# Fitting a helical minibinder to a PTS EIIA domain

The target was a bacterial PTS EIIA type-2 domain-containing protein, from a family known for relaying phosphoryl groups in sugar uptake and its regulation. The site lay across helices and neighbouring loops, where a hydrophobic patch was bordered by polar and charged side chains.

Target sequence: MKLSTLINPGLIFPDLAENSKETLLSSLIDSLCLTDSSLKNSTINQLILKREELCSTALDNYVAVPHARIPGISKTYACIGICEKGVDFGSIDELKTKIFILILHPENAGNFHLEILRSVANIFGQKDIVEEILSKKNKDQIFQIIKSNEQQ

Starting binder, 66 residues: NEEGESESERQIRRAERELLFFQLAGAKSDFADEFKKLTDPEEKEELLERHEEEMELFEELFEELQ

Predicted structure:
Amino acid sequence: MKLSTLINPGLIFPDLAENSKETLLSSLIDSLCLTDSSLKNSTINQLILKREELCSTALDNYVAVPHARIPGISKTYACIGICEKGVDFGSIDELKTKIFILILHPENAGNFHLEILRSVANIFGQKDIVEEILSKKNKDQIFQIIKSNEQQ
Amino acid sequence: NEEGESESERQIRRAERELLFFQLAGAKSDFADEFKKLTDPEEKEELLERHEEEMELFEELFEELQ
């Protein structure tokens, strides 16, 4: 399961403006939940924040992958948020996080989503590609960069 | 092996290791929470078996990403 099968341009939210970890995640979760009425904001928000409190999901180079297992969902959900100013997510490189790949897993999805991990690493592990994404304002352009770079 | 690997491949592999570590941390936390809630011995045994299998898989995956 590749990242590009979980998202489309309508699941890319390029204009997040919140200035804290908690408010940014809440805004991103709200945006995702508007796309699917079966998703419950308060439960998802609690579980995502609980996971972040365990240890930060920030990669280096402006990226974080907030994620959690969510009871009662039947499939994996994903969306992408972008905040140009950046938010402190506690990355090791001490850079503010600007790209947020939110991933919600069902309880029965198995233990690993290796293809999703590879897609995320292929795209967001590469400094040039992250910088290219940050240079765009257009959801369709961002989506095409993602599709073009998710295979090894 | 560093000799056969481009800079791009090194960046990707480093990111894969970090993402795998995030999954491991979550899996351990989820197991601890669920194990604490269960009272039925058969359900606890089944959960422990699944957790042990998951930990073995993580070990294999980390070895592949050396």

Every structure and outcome here came from computational prediction, and none was measured at the bench.

The binder's first helix made most of the contacts, with its Leu19 settled among target Leu59, Val65, Leu117, Val120 and Ala121. Its second helix leaned on target Phe112. Each mutant carried two changes to the binder and was compared with the working design, meaning the best so far, which at first was the starting sequence.

## The first helix and the Phe112 patch

Gln11→Tyr with Glu54→Ala gave a far poorer predicted binder. Gln11, on the first helix, had hydrogen-bonded to the backbone of target Lys127. Glu54, on the second, had formed a salt bridge with target Arg69 and rested against Asn111 and Phe112. Alanine could not keep that charge pair, a plausible cost, but the mutant had no reliable placement to inspect.

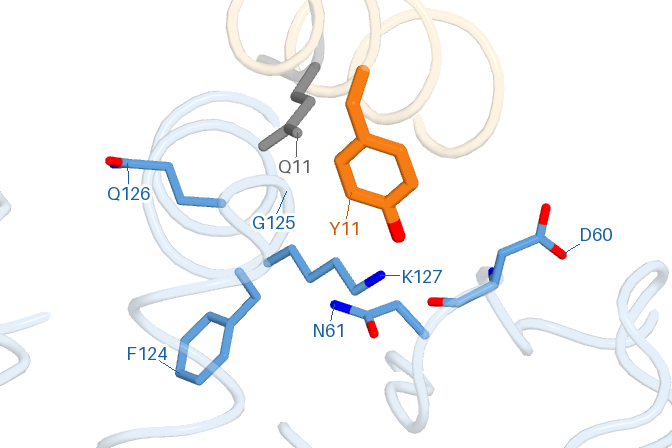
Gln11→Tyr is shown with the old side chain in gray, the new one in orange, and target residues including Gln126 and Lys127 in blue. Throughout, dashed lines are the polar contacts of just the one model drawn; the text follows the consensus of the predictions, so the two can differ.

Glu18→Ile with Leu19→Tyr also made a much poorer predicted binder, with no dependable pose. Glu18 had touched target Leu59, uncomfortably near the like charge of Asp60. Any relief from removing that charge may have been outweighed by forcing a larger, more polar tyrosine into Leu19's hydrophobic seat.

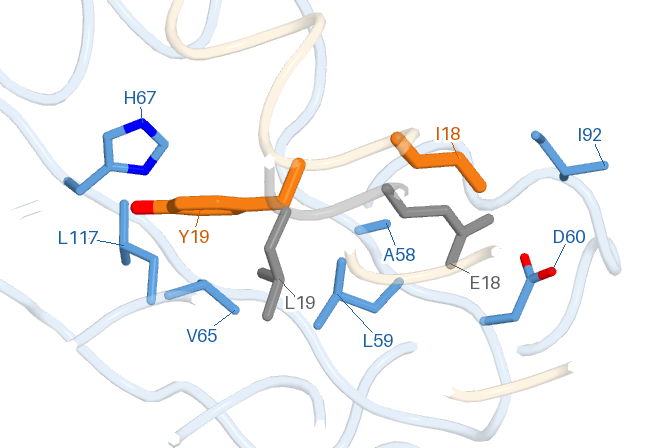
Leu19→Tyr and Glu18→Ile appear beside target Leu59, Asp60, Val65 and Leu117.

With Glu16→Phe and Phe58→Tyr, the result was a far poorer predicted binder. Glu16 had lain against target Ala121, and Phe58 against target Phe112. One change traded a charge for a ring and the other added a hydroxyl, but the complex was too uncertain to show which mattered.

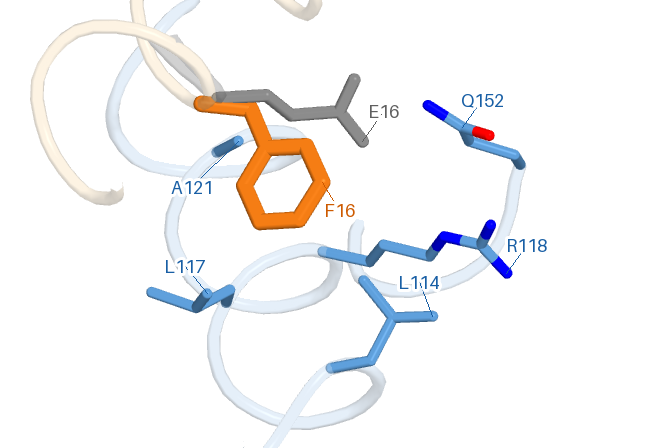
Glu16→Phe is laid onto the earlier design's pose near target Leu117, Arg118 and Ala121.

The mutant carrying Phe22→Trp and Phe58→Leu was a much poorer predicted binder. Phe22 had fitted against target Thr57, Ala58, Leu59 and His67, while its backbone hydrogen-bonded to Arg51. Tryptophan might have crowded that space, and leucine might have covered less of target Phe112, though no convincing arrangement emerged to confirm either idea.

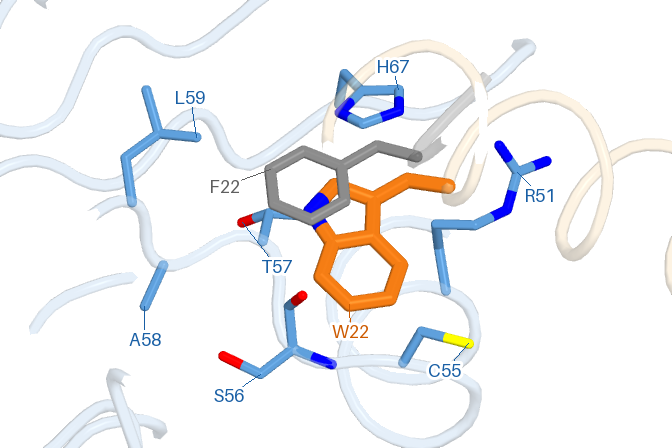
Phe22→Trp is drawn with target Arg51, Thr57, Ala58, Leu59 and His67.

Gln11→His and Leu57→Val produced a poorer predicted binder. His11 lost the hydrogen bond to target Lys127, only grazing that residue and Gly125. Leu57 had rested on target Phe112, whereas the shorter valine scarcely reached Leu114. Binder Glu54 also left target Asn111, and a new salt bridge from binder Glu16 to target Arg118 apparently did not compensate.

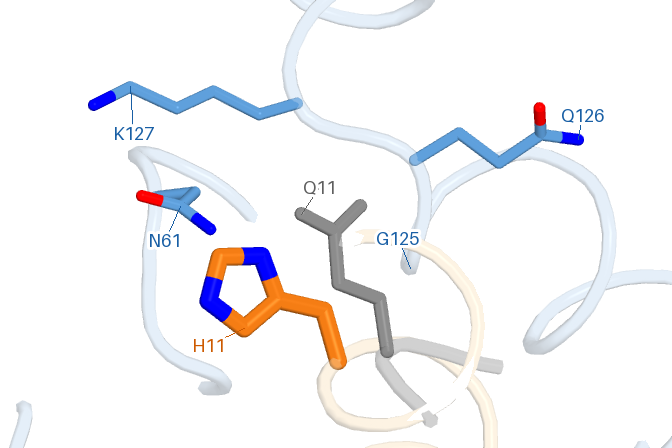
Gln11→His is shown near target Gly125, Gln126 and Lys127.

## Around target Arg69 and along both binder helices

Pairing Gln23→Asn with Glu54→His yielded a far poorer predicted binder that could not be placed with confidence. Gln23 had touched target Leu117, and asparagine shortened its reach by one carbon. Histidine, usually neutral, was probably a weak substitute for the acid facing target Arg69.

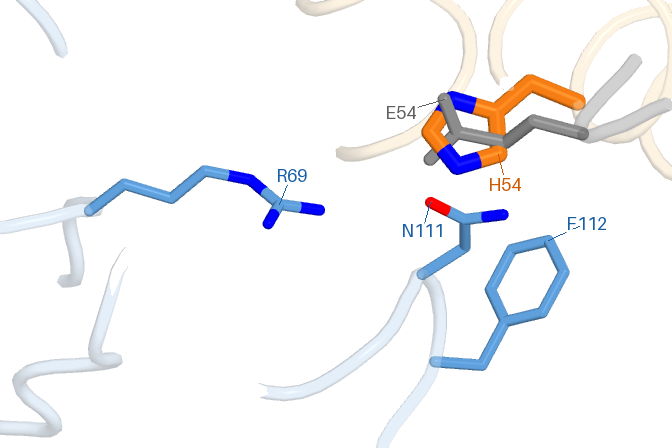
Glu54→His is overlaid on the earlier pose beside target Arg69, Asn111 and Phe112.

Gln11→Lys together with Phe22→Ile left a much poorer predicted binder, its position unresolved. Lysine may not have reproduced glutamine's bond to the backbone of target Lys127. Isoleucine, branched close to its own backbone, may have fitted badly against the target loop from Thr57 to Leu59.

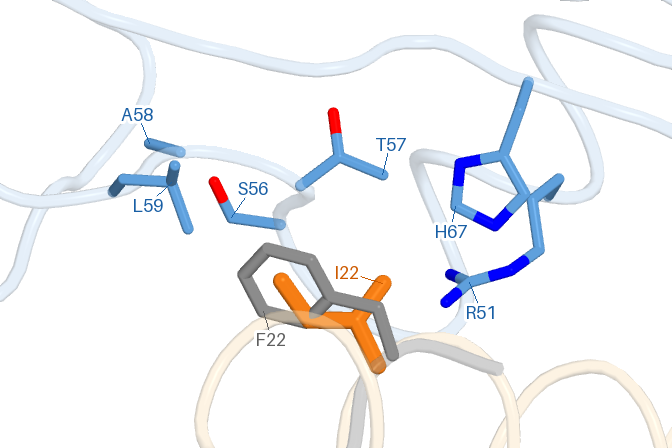
Phe22→Ile appears with target Thr57, Ala58, Leu59 and His67.

Ile12→Met and Asp30→Glu made a far poorer predicted binder. Ile12 had nestled against target Ala121, Asn122 and Gln126, and Asp30 had paired with target Arg69. Both changes kept the chemical class but lengthened the side chain, which suggested a problem of geometry, although there was no trustworthy pose to check.

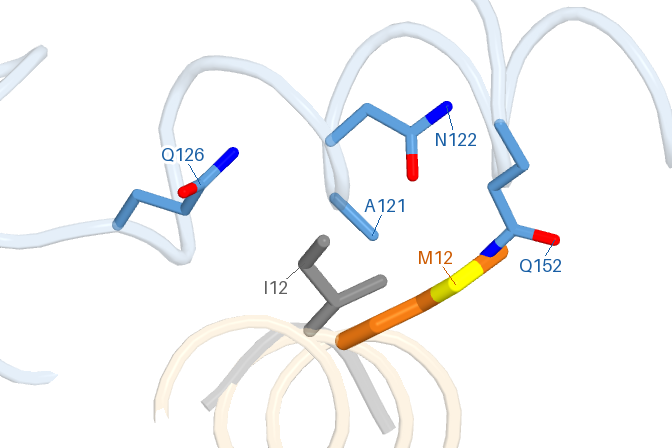
Ile12→Met is superimposed on the earlier pose near target Ala121, Asn122 and Gln126.

From Ser8→Asn and Glu54→Tyr came a much poorer predicted binder with no settled placement. Ser8, early in the first helix, had hydrogen-bonded to target Gln126. Asparagine changed the reach of that polar group, while tyrosine removed a negative charge beside target Arg69, so two separate attachments may have suffered.

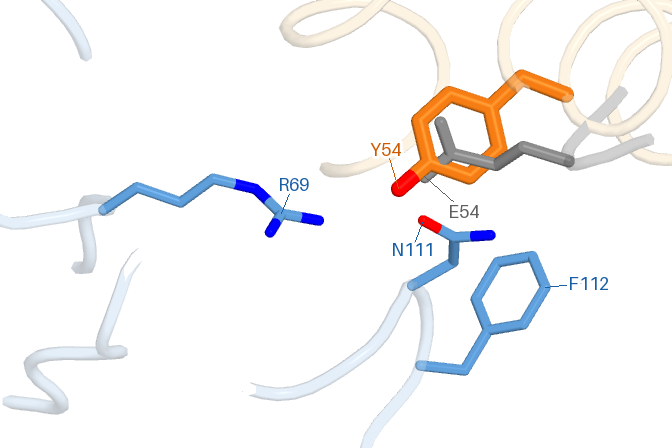
Glu54→Tyr is laid onto the earlier pose with target Arg69, Asn111 and Phe112.

The combination of Glu16→Asp and Leu61→Phe was a far poorer predicted binder. The original residues had touched target Ala121 and Phe112, respectively, and the new contacts could not be established. Aspartate's lower helix propensity and phenylalanine's extra bulk were both possible causes.

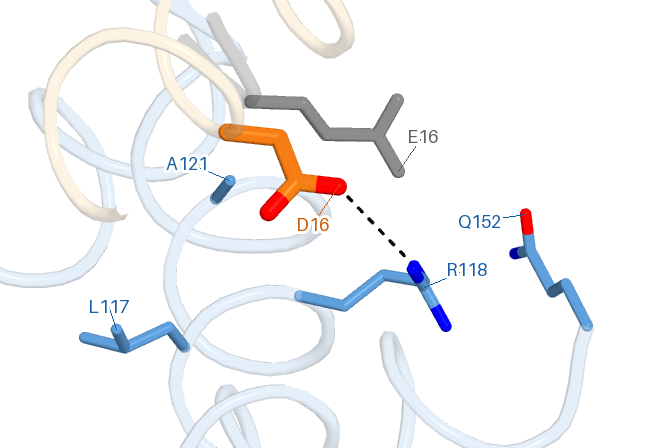
Glu16→Asp is drawn beside target Leu117, Arg118 and Ala121.

Glu18→Val with Glu54→Arg gave a much poorer predicted binder, lacking a credible pose. Valine removed the like charge near target Asp60, but arginine put a positive charge where an acid had paired with target Arg69. The mutant may have exchanged one repulsion for another and lost a salt bridge besides.

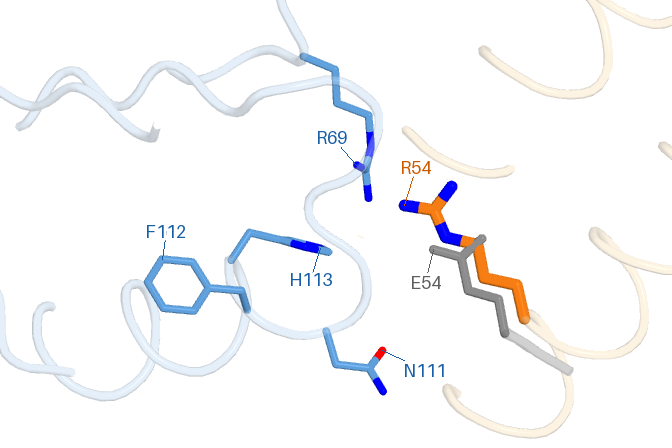
Glu54→Arg is shown with target Arg69, Asn111, Phe112 and His113.

Leu57→Gln and Phe58→Lys resulted in a far poorer predicted binder. Both original side chains had helped cover target Phe112. An amide and a charged amine probably made less suitable cover for that ring, though the mutant's placement was too doubtful to tell.

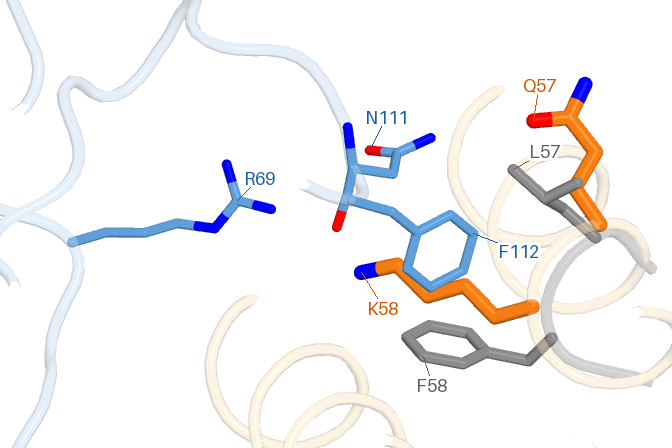
Phe58→Lys and Leu57→Gln are overlaid on the earlier pose near target Arg69, Asn111 and Phe112.

With Glu54→Pro and Leu61→Phe, the design became a much poorer predicted binder and found no clear seat. Proline removed the acid facing target Arg69 and, having no backbone amide hydrogen, may have distorted the second helix. Phenylalanine also added bulk where Leu61 had met target Phe112. None of the changes so far was kept.

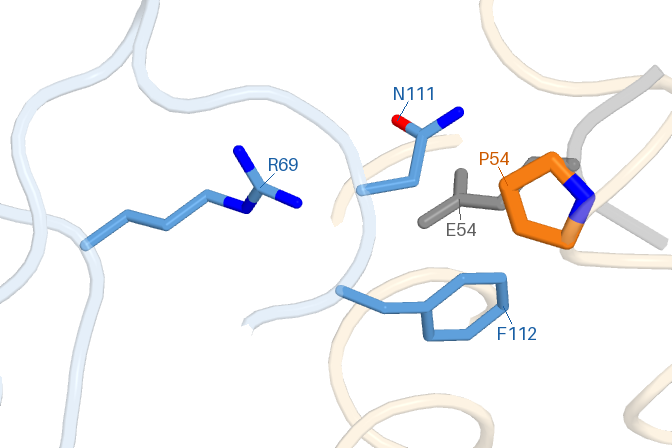
Glu54→Pro is placed on the earlier pose beside target Arg69, Asn111 and Phe112.

## The target's Ser56–Asp60 loop and the neighbouring helix

Glu18→Lys with Phe58→Tyr gave a better predicted binder, which became the working design. Where glutamate had faced a like charge, Lys18 formed a salt bridge with target Asp60. It also kept the contact with target Leu59 and hydrogen-bonded to its backbone.

Binder Tyr58 only brushed target His113, and binder Leu57 and Leu61 came away from Phe112. Binder Glu54 left target Asn111, while binder Glu16 gained a salt bridge with target Arg118. The charge reversal looked the likelier source of the gain, but it was never tested alone.

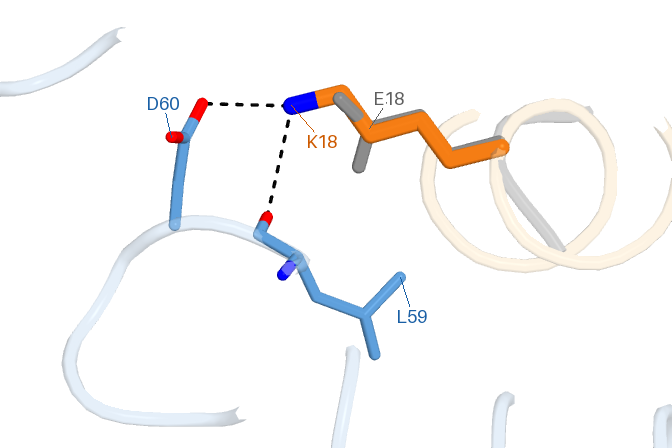
Glu18→Lys is shown beside target Leu59 and Asp60.

Ile12→Gln with Arg50→Lys made a poorer predicted binder and was set aside. Gln12 still touched target Asn122 and Gln126 but no longer Ala121, and binder Ser29 lost target Leu54. On the other hand, binder Lys50 hydrogen-bonded to target Asn108, where arginine had lacked a steady partner, and binder Leu57 and Tyr58 reached target Leu114. These mixed shifts did not clearly explain the result.

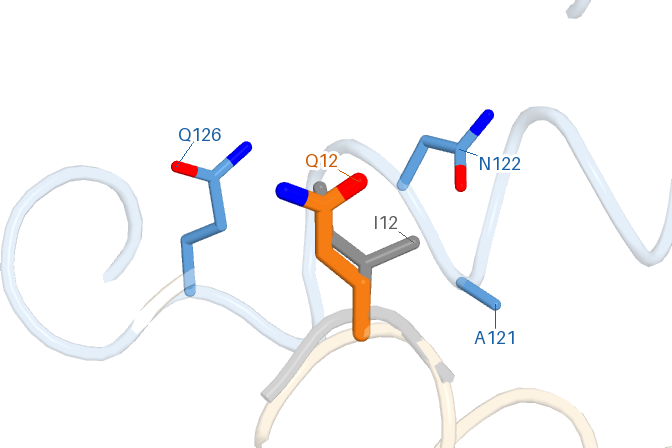
Ile12→Gln appears with target Ala121, Asn122 and Gln126.

The mutant with Glu16→Tyr and Phe22→Lys was a better predicted binder, and both changes were carried forward. Tyr16 gave up the salt bridge to target Arg118, but spread its ring over Leu117, Arg118 and Ala121 and hydrogen-bonded to the backbone of Leu114. Lys22 lost phenylalanine's contact with target His67, kept the backbone bond to Arg51, and added hydrogen bonds to the backbones of Ser56 and Ala58.

Lysine plausibly suited this target loop because its carbon chain could lie along Thr57 and Leu59 while its amine reached exposed carbonyls. Elsewhere, binder Gln23 gained a hydrogen bond to target His113, while binder Lys18 let go of target Leu59 and binder Ser29 of target Leu54. Either change, or both, could have brought the improvement.

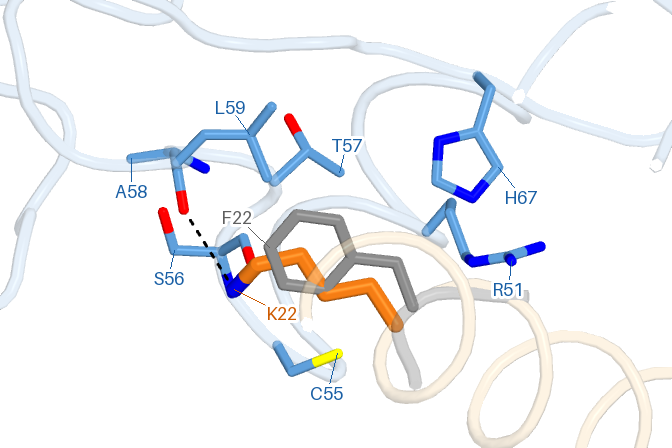
Phe22→Lys is drawn with target Arg51, Ser56, Thr57, Ala58, Leu59 and His67.

## Around target His113 and Leu114

Gln23→Ser and Glu34→Asp produced a better predicted binder, and both entered the working design. Ser23 kept the hydrogen bond to target His113 while shedding glutamine's packing against His113 and Leu117. Asp34 preserved the salt bridge that Glu34 had by then formed with target Arg69.

On the second helix, binder Leu57 gained contact with target Asn111, binder Leu61 met target Leu114, and binder Glu64 paired with target Arg118. The shorter side chains may have let the binder settle more fully without losing its polar partners.

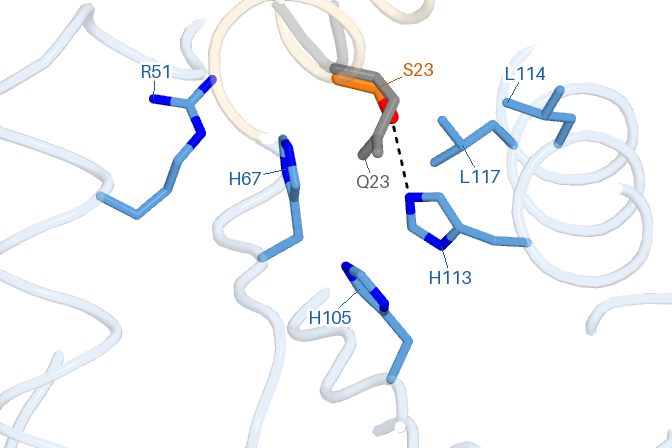
Gln23→Ser is shown among target His67, His113, Leu114 and Leu117.

Tyr16→Phe with Ser23→Asp yielded a poorer predicted binder and was not kept. Phe16 still lay against target Leu117, Arg118 and Ala121, but without a hydroxyl it lost the bond to Leu114's backbone. Asp23 hydrogen-bonded to target His67 and His113 and touched Leu117. The missing hydroxyl, the cost of partly burying a charge, or both may have outweighed the added contacts.

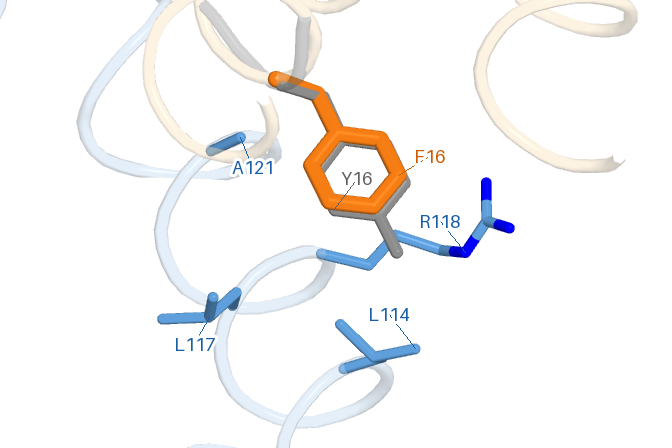
Tyr16→Phe appears beside target Leu114, Leu117, Arg118 and Ala121.

## The whole interface

The best design carried Glu16→Tyr, Glu18→Lys, Phe22→Lys, Gln23→Ser, Glu34→Asp and Phe58→Tyr. It was a far better predicted binder than the starting sequence, with a confidently modelled interface.

Final binder: NEEGESESERQIRRAYRKLLFKSLAGAKSDFADDFKKLTDPEEKEELLERHEEEMELYEELFEELQ

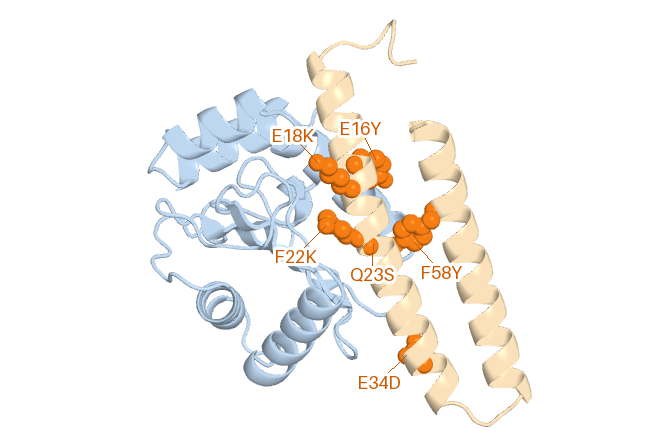
The whole final complex is shown with the target in pale blue, the binder in pale orange, and side chains that differ from the start as orange spheres.

The predictions favored a hydrophobic centre surrounded by well-matched polar groups, although the paired changes left each residue's share uncertain. Binder Leu19 filled the central patch. Around it, the favored side chains were a tyrosine at 16 that could both pack and hydrogen-bond, a positive charge at 18 opposite target Asp60, a long hydrogen-bond donor at 22 for the target's loop backbone, and a small, neutral polar residue at 23 beside target His113.

Farther out, the favored design kept binder Ser8, Gln11 and Ile12 against the target stretch from Asn122 to Lys127. Binder acids at 30 and 34 met target Arg69, while those at 33 and 64 met target Lys50 and Arg118, respectively. Binder Leu57, Tyr58 and Leu61 supplied hydrophobic cover for target Leu114.

The predictions disfavored mutants with tyrosine at binder position 19, tryptophan or isoleucine at 22, or aspartate at 23, as well as those replacing Gln11, Ile12, Leu57 or Leu61. Every mutant that replaced binder Glu54 was also a far poorer predicted binder, so the predictions favored keeping that acid, even though it was no longer among the final contacts.